Substitutions in a minibinder against an oomycete FYVE domain protein

The target is a FYVE-type domain-containing protein from Oomycota: MAGDDRAEDAAFFDKPSVPTTIRWIPDAEVSLCKACGLLFDWVRRKHHCRYCGHVFCDLCTTFRSLIRDDKILTSPEKRYLSVNAYNPQRVCEPCYTLLLPDQSLLCNDLSHRLAS

The starting design is a 94-residue minibinder: GEEEEEEEFMDFIFDWVPFIMQLIKQKIKESGSSISSEKIEKIKQILKQLMQLAPQIMEEFRKRLKNGKDLDDFIEDVNSKFFLFILKILKILQ

Predicted structure:
Amino acid sequence: MAGDDRAEDAAFFDKPSVPTTIRWIPDAEVSLCKACGLLFDWVRRKHHCRYCGHVFCDLCTTFRSLIRDDKILTSPEKRYLSVNAYNPQRVCEPCYTLLLPDQSLLCNDLSHRLAS
Amino acid sequence: GEEEEEEEFMDFIFDWVPFIMQLIKQKIKESGSSISSEKIEKIKQILKQLMQLAPQIMEEFRKRLKNGKDLDDFIEDVNSKFFLFILKILKILQ
Repeated sequence: MAGDDRAEDAAFFDKPSVPTTIRWIPDAEVSLCKACGLLFDWVRRKHHCRYCGHVFCDLCTTFRSLIRDDKILTSPEKRYLSVNAYNPQRVCEPCYTLLLPDQSLLCNDLSHRLAS
Repeated sequence: GEEEEEEEFMDFIFDWVPFIMQLIKQKIKESGSSISSEKIEKIKQILKQLMQLAPQIMEEFRKRLKNGKDLDDFIEDVNSKFFLFILKILKILQ
């Protein structure tokens, strides 16, 4: 099956990458930041994007977004302090961009829920 | 351990700051104009009030983490109170 490589190459630069993995990637599987490619160590710590589950350094996950309850990824081994659509979650920049419409809807929903 | 849970809770309550800053930037981008200095000052005061609560919240968190009692209720109460401040900010941004 030959793909349409030329069309994919053209679209690659026009749009942010869509997250292809929706699971919390185990720390043991990752040694490099998904965005910048730098090696993790005891100073450069691992952080997950809570929407796609990939692992990044702190500088590549400075964005925060609201995420719908059913879409928030959490570590299977930790308490659920942040499993609520009304708490900002750490995300990578591509996921932040993808989530902007949902963020607007969640902010509006938050206003209506507390007004009632 | 307990030190990790304390750090995670601290991130939980302070993640609102970068989130609000990003909302302000989006508003400026969407409107093509700046937000008035009056609105920005009001938002700064609300964020300052939230940050001033942090020592009391962390002290109470540690106490309940140590005793193992009512921790989930406390976390929900803090979350609800923070949401009220965030609603004030969202209304200012409208």

The site is built from target loops around R64, L81 and P88, next to a helical stretch bearing Y96, L100, Q103 and L110. Binder helix 1 makes most of the contacts. Its F19 sits among target R64, S65, L66, P88 and Q103, with binder F12, D15 and W16 to one side and Q22 and Q26 to the other. Binder helix 3 adds hydrophobic contacts with target L81, L110 and L114. All structures and changes in binding here come from computation, not experiment. Each trial alters the incumbent, the best design so far, and is compared with it.

1. I75→S + L87→I + L90→F leaves computed binding about level with the starting design. Serine at binder position 75 still meets target L81. The new I87 lets go of target L110 and L114, while F90 trades L110 for C107. Helix 3 seems to tolerate some rearrangement, but the starting design remains the incumbent.

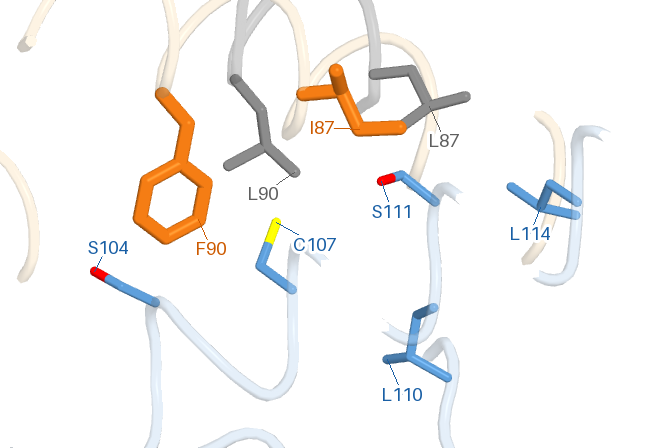
L90→F and L87→I near target C107, L110 and L114, with old side chains in gray, new ones in orange and target residues in blue. Throughout, dashed lines are the polar contacts of just the one model drawn; only those that persist from model to model count as bonds in the text.

2. W16→Y + Q22→W + L90→Y is expected to hurt badly. The variant has no reliable placement on the target, so only the old contacts can guide us. Binder W16 lies against target Y86 and P88, Q22 hydrogen-bonds to the backbone of target T62 and R64, and L90 meets target L110. A bulky indole is unlikely to reproduce the glutamine's bonds, though any of the three substitutions could contribute.

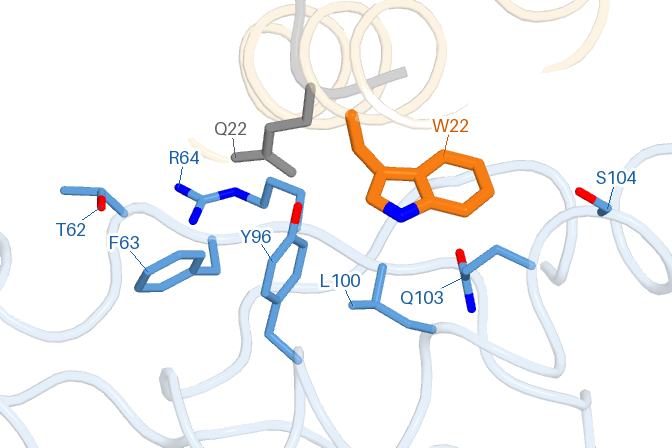
Q22→W beside target T62, F63, R64 and Y96.

3. With F12→I + F19→V + L23→V + L90→I, computed binding drops steeply, and the complex cannot be modelled with confidence. In the incumbent, F12 covers target L81 and N87, and F19 fills the space between target L66 and P88. Smaller, β-branched side chains probably leave both patches underfilled, and they also suit a helix less well.

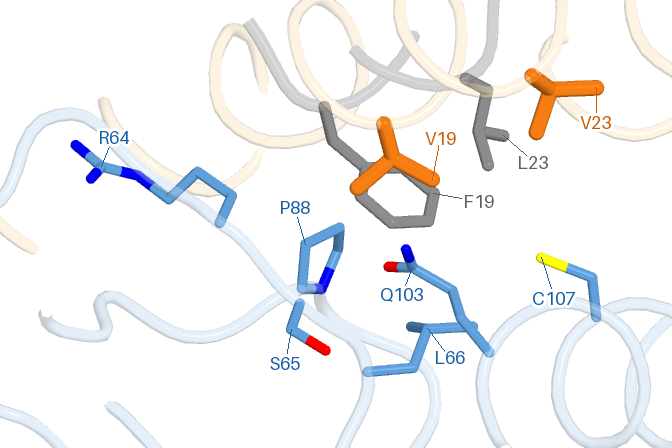
F19→V and L23→V with target L66, P88, Q103 and C107.

4. F9→M + F19→L + Q26→T scores far below the incumbent, again without a trustworthy binding mode. Binder F9 only grazes target L81, so the likelier costs are the aromatic ring at 19 and the glutamine that reaches target Y96 and L100. The trial cannot separate them.

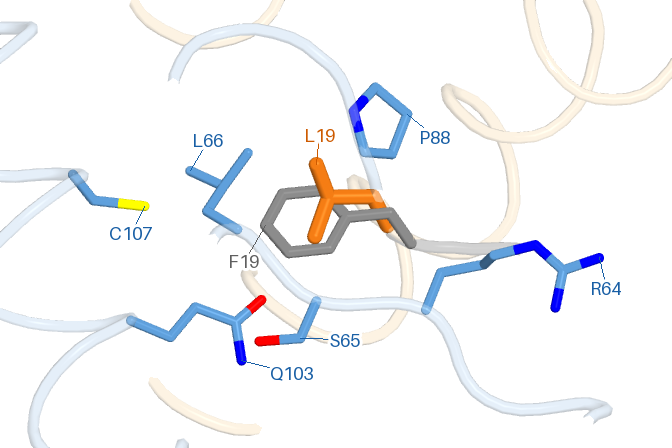
F19→L among target R64, S65, L66 and P88.

5. Q22→D alone is computed to be strongly unfavorable. No dependable complex emerges, but here the loss belongs to one position. The binder's glutamine rests on target F63 and hydrogen-bonds to the backbone of T62 and R64. Aspartate is shorter, charged and unable to donate a side-chain hydrogen bond, so it presumably cannot satisfy that stretch of backbone.

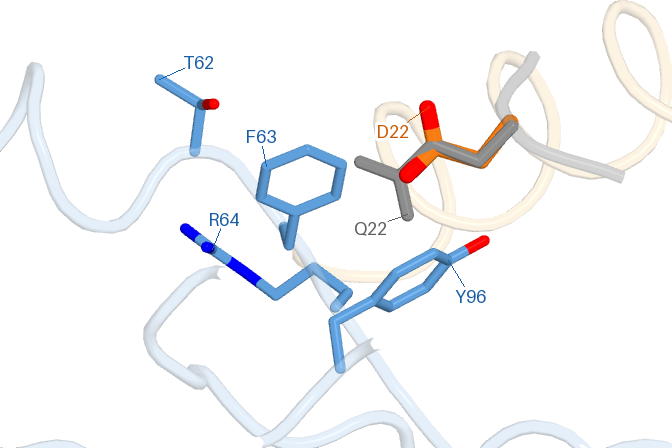
Q22→D next to target T62, F63 and R64.

6. F19→I lowers computed binding. Isoleucine keeps the contacts with target R64, S65, L66 and P88 but falls short of Q103. Elsewhere, binder F12 loses target N87 and Q22 loses target F63, while binder D15 and L23 pick up target P88 and C107. The longer, flat ring may seat the whole helix better than a branched aliphatic group does.

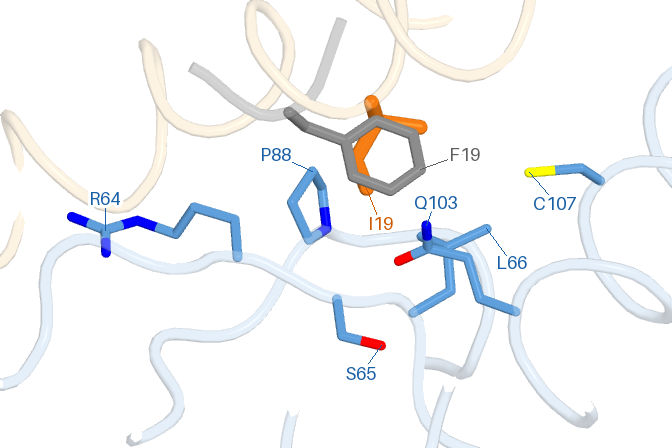
F19→I surrounded by target R64, L66, P88 and Q103.

7. Q26→M makes little predicted difference and is not kept. Methionine preserves the packing against target L100 and gives up the hydrogen bond to Y96, and binder F12 slips off target L81. The bond to Y96 therefore looks dispensable, at least when a nonpolar side chain still covers L100.

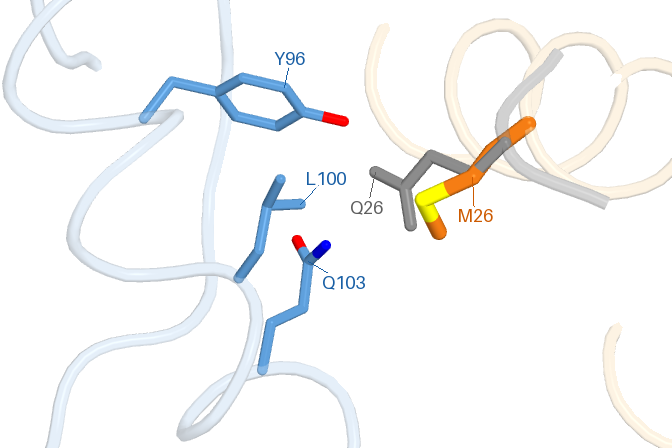
Q26→M facing target Y96, L100 and Q103.

8. F19→L + Q22→R + L87→V is expected to hurt severely, and the binder's position becomes uncertain. The set disturbs both the ring beside target P88 and the amide on the target T62 and R64 backbone, each already sensitive to a single substitution. Arginine can donate hydrogen bonds, but its length and geometry may not fit there. The valine's share is unknown.

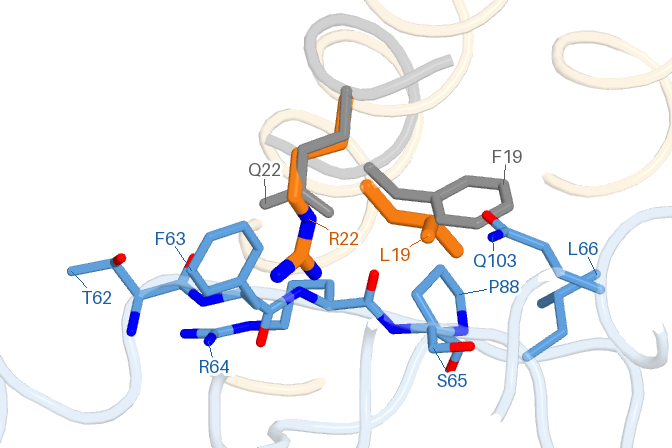
F19→L and Q22→R, overlaid on the incumbent's pose, near target T62, R64, L66 and P88.

9. E8→R + Q26→E + D72→S + N79→F scores below the incumbent. Binder R8 packs against target Y80 and L81, more contact than the glutamate makes, but brings its positive charge near target R50. Binder E26 loses target L100 and only brushes Y96, while positions 72 and 79 have little or no contact in either form. Binder F12 and Q22 also shed some packing. Charge repulsion and looser packing are both plausible causes.

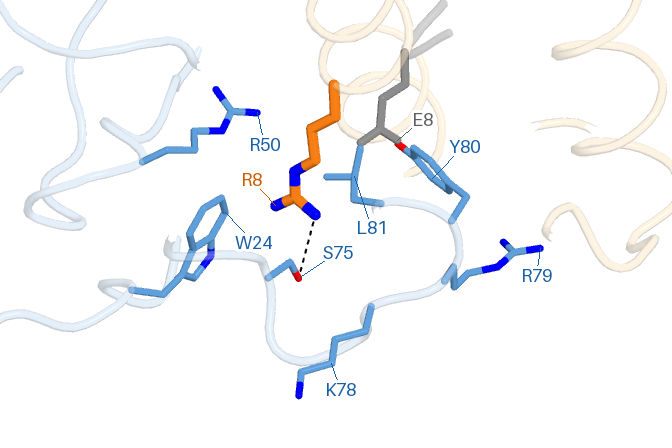
E8→R with target R50, K78, Y80 and L81.

10. L23→I + N79→L + F83→E is computed to be unfavorable. Binder E83 forms a salt bridge with target R113 and touches L114, in place of the phenylalanine's contact with L110. Position 23 loses its faint contact with target Q103 and C107, and 79 stays marginal. An exposed salt bridge often yields little after desolvation, and this one apparently does not offset the other changes.

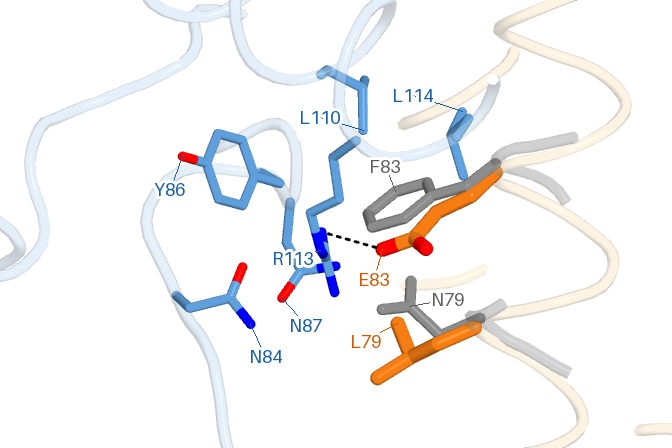
F83→E and N79→L near target N87, L110, R113 and L114.

11. After E8→I + F83→I + L84→F, computed binding is essentially unchanged, and the incumbent stays. Binder I8 settles against target K78 and L81, with added contacts from binder E4 to target K78 and from W16 to target N87. Neither new helix 3 residue holds a steady contact. Gains and losses may cancel, or all may be minor.

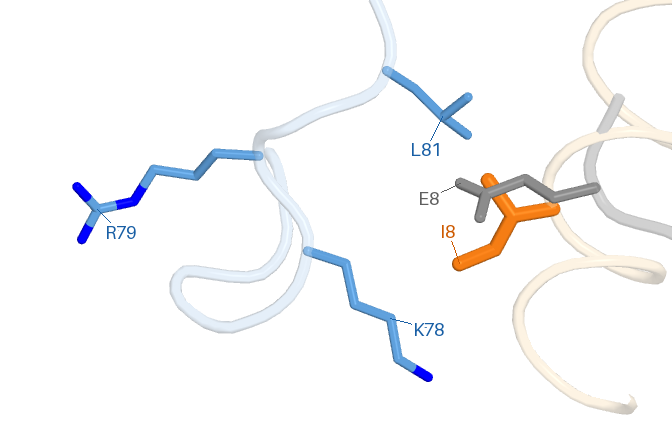
E8→I alongside target K78, R79 and L81.

12. L23→R raises computed binding sharply and gives a new incumbent. The leucine only skims target Q103 and C107, whereas arginine reaches target S104 and hydrogen-bonds to it. A long side chain with a polar tip seems well matched to this partly polar face of the target helix. As the only substitution, it takes the credit.

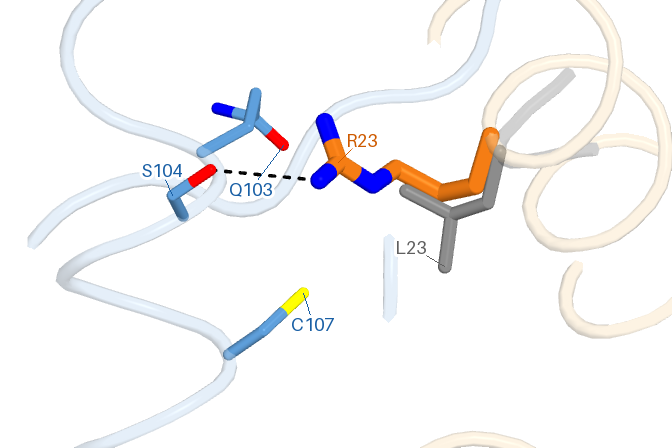
L23→R opposite target Q103, S104 and C107.

13. E5→S + F19→Y + L87→V scores below the new incumbent. Binder Y19 keeps most of the ring's packing and hydrogen-bonds to target Q103, but loses C107. Binder S5 swaps packing on target Y80 for a hydrogen bond, and V87 withdraws from target L114, which binder S80 and L84 now touch. The new hydroxyls may cost more to desolvate than their bonds return, although no single substitution can be blamed.

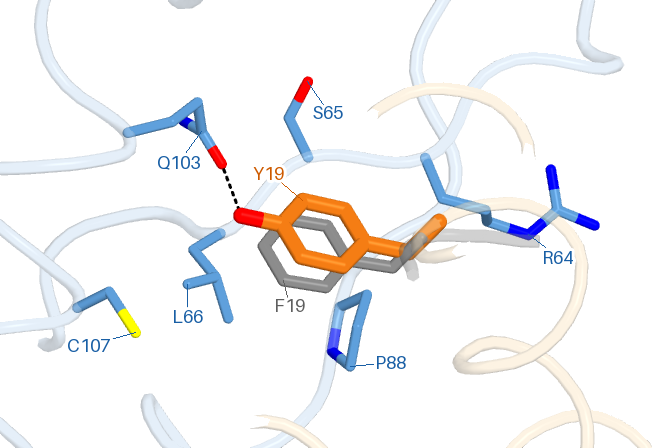
F19→Y amid target L66, P88, Q103 and C107.

14. W16→H is expected to hurt. Histidine still meets target P88 but no longer spans to Y86, and binder R23 loses its bond to target S104. This loop surface probably needs the broad hydrophobic face of an indole, which the smaller, more polar imidazole cannot supply.

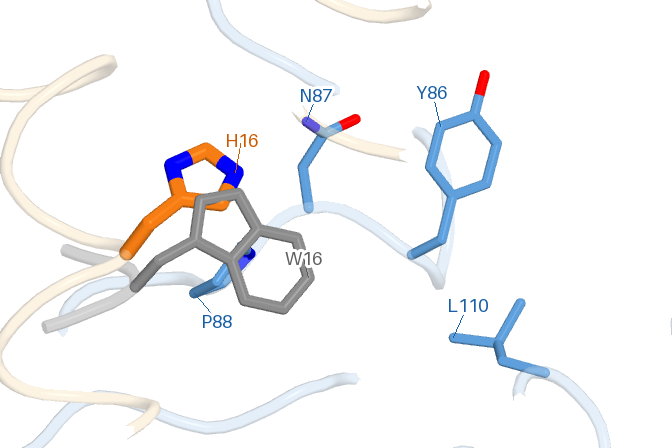
W16→H against target Y86, N87 and P88.

15. L87→S is computed to be roughly neutral and is not carried forward. Serine replaces packing on target L114 with hydrogen bonds to the backbone of L110 and S111, while binder L84 takes over L114. At target L81, binder F9 stands in for F12. The bond from binder R23 to target S104 also disappears without evident penalty, so that bond alone may not explain the arginine's benefit.

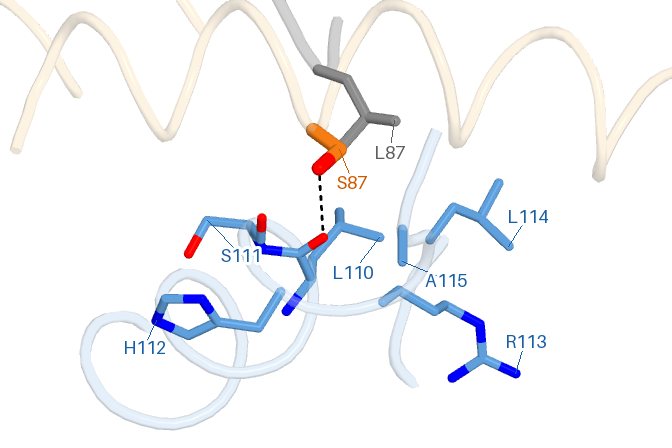
L87→S by target L110, S111 and L114.

16. F12→Y + N79→Q + L87→V is expected to help, and all three join R23 in the incumbent. Binder Y12 retains target L81, V83 and N87 and adds packing and a backbone hydrogen bond at S82. Position 79 gives up its hydrogen bond to target N87, the valine keeps target L114, and binder L90 gains target C107 and S111. The tyrosine is an attractive explanation, since it adds a polar anchor while keeping the ring, but it is not tested alone.

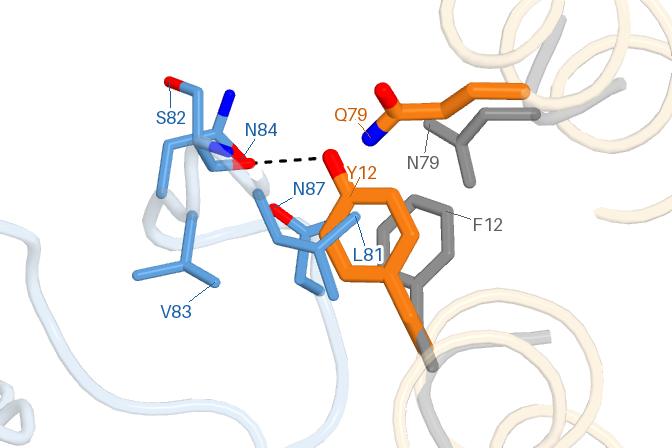
F12→Y and N79→Q with target L81, S82, V83 and N87.

17. G1→S scores about the same as the incumbent, which stands. Neither residue at the binder's N terminus makes lasting contact with the target. Binder E8 gains packing against target Y80, with no clear effect on the prediction.

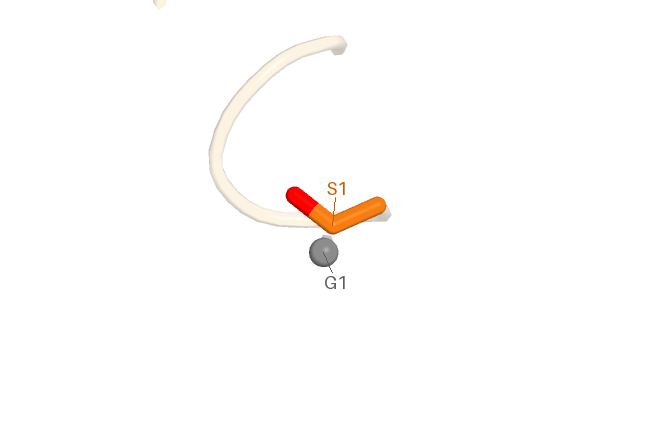
G1→S, with no target residue near enough to be drawn.

18. With E5→I + D15→N + Q26→L + F83→I, computed binding goes up, and the variant becomes the incumbent. Binder N15 exchanges the salt bridge to target R64 for a hydrogen bond, and also packs on target P88 and bonds to its backbone. Unlike aspartate, the amide can donate to a proline carbonyl, which may be its advantage. Binder I5 and L26 offer nonpolar surfaces to target Y80 and L100, while I83 largely leaves the interface. Binder E8 and W16 gain bonds to the target backbone at L81 and Y86. The set succeeds despite losing the binder D11 salt bridge to target R90 and the Y12 bond to target S82, and the credit cannot be divided.

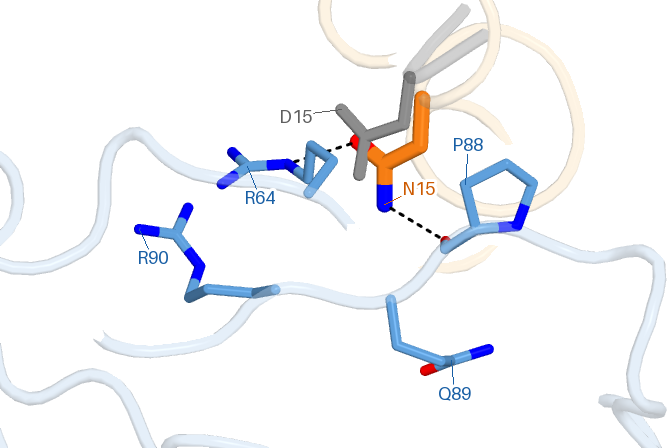
D15→N near target R64, P88, Q89 and R90.

19. E4→R + Q79→I + L84→M + V87→T is computed to be unfavorable. Reversing the charge at position 4 replaces a salt bridge to target K78 with one to E77, but puts the arginine close to target R79. Binder M84 loses target L114, T87 shifts from target L110 to L114, and I79 makes no steady contact. Binder W16 also loses its bond to target Y86. Repulsion from the basic loop and thinner hydrophobic packing could each contribute.

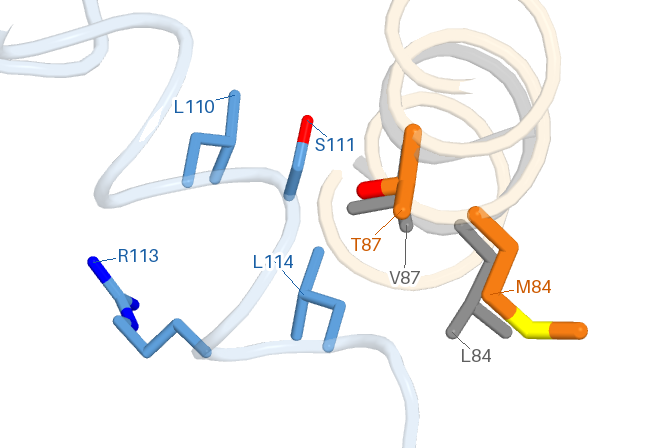
V87→T and L84→M beside target L110, S111 and L114.

The best design overall comes from trial 18 and is predicted to bind far better than the start. It carries E5→I + F12→Y + D15→N + L23→R + Q26→L + N79→Q + F83→I + L87→V.

Its sequence is: GEEEIEEEFMDYIFNWVPFIMQRIKLKIKESGSSISSEKIEKIKQILKQLMQLAPQIMEEFRKRLKNGKDLDDFIEDVQSKFILFIVKILKILQ

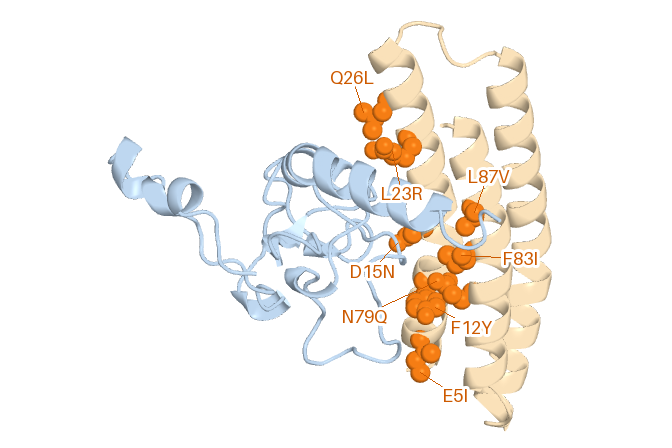
The final complex, with the target in pale blue, the binder in pale orange and side chains that differ from the start as orange spheres.

The predictions favor a binder whose helix 1 carries the interface. At its center they favor tryptophan at 16 over target Y86 and P88, phenylalanine at 19 between target L66, P88 and Q103, and glutamine at 22 on the target T62 and R64 backbone. Arginine at 23 is the clearest single gain, and in the final model it hydrogen-bonds to target Q103 and S104. Tyrosine at 12, asparagine at 15 and nonpolar side chains at 5 and 26 are favored too, though only as members of combined substitutions. Helix 3 is more permissive, with binder positions 84, 87 and 90 giving aliphatic cover to target C107, L110, S111 and L114.

The predictions argue most directly against a small ring at 16, an aliphatic residue at 19 and a short acid at 22. With less certainty, they also discourage a hydroxyl on the ring at 19 and positive charge at 4 or 8, where the target presents basic residues of its own.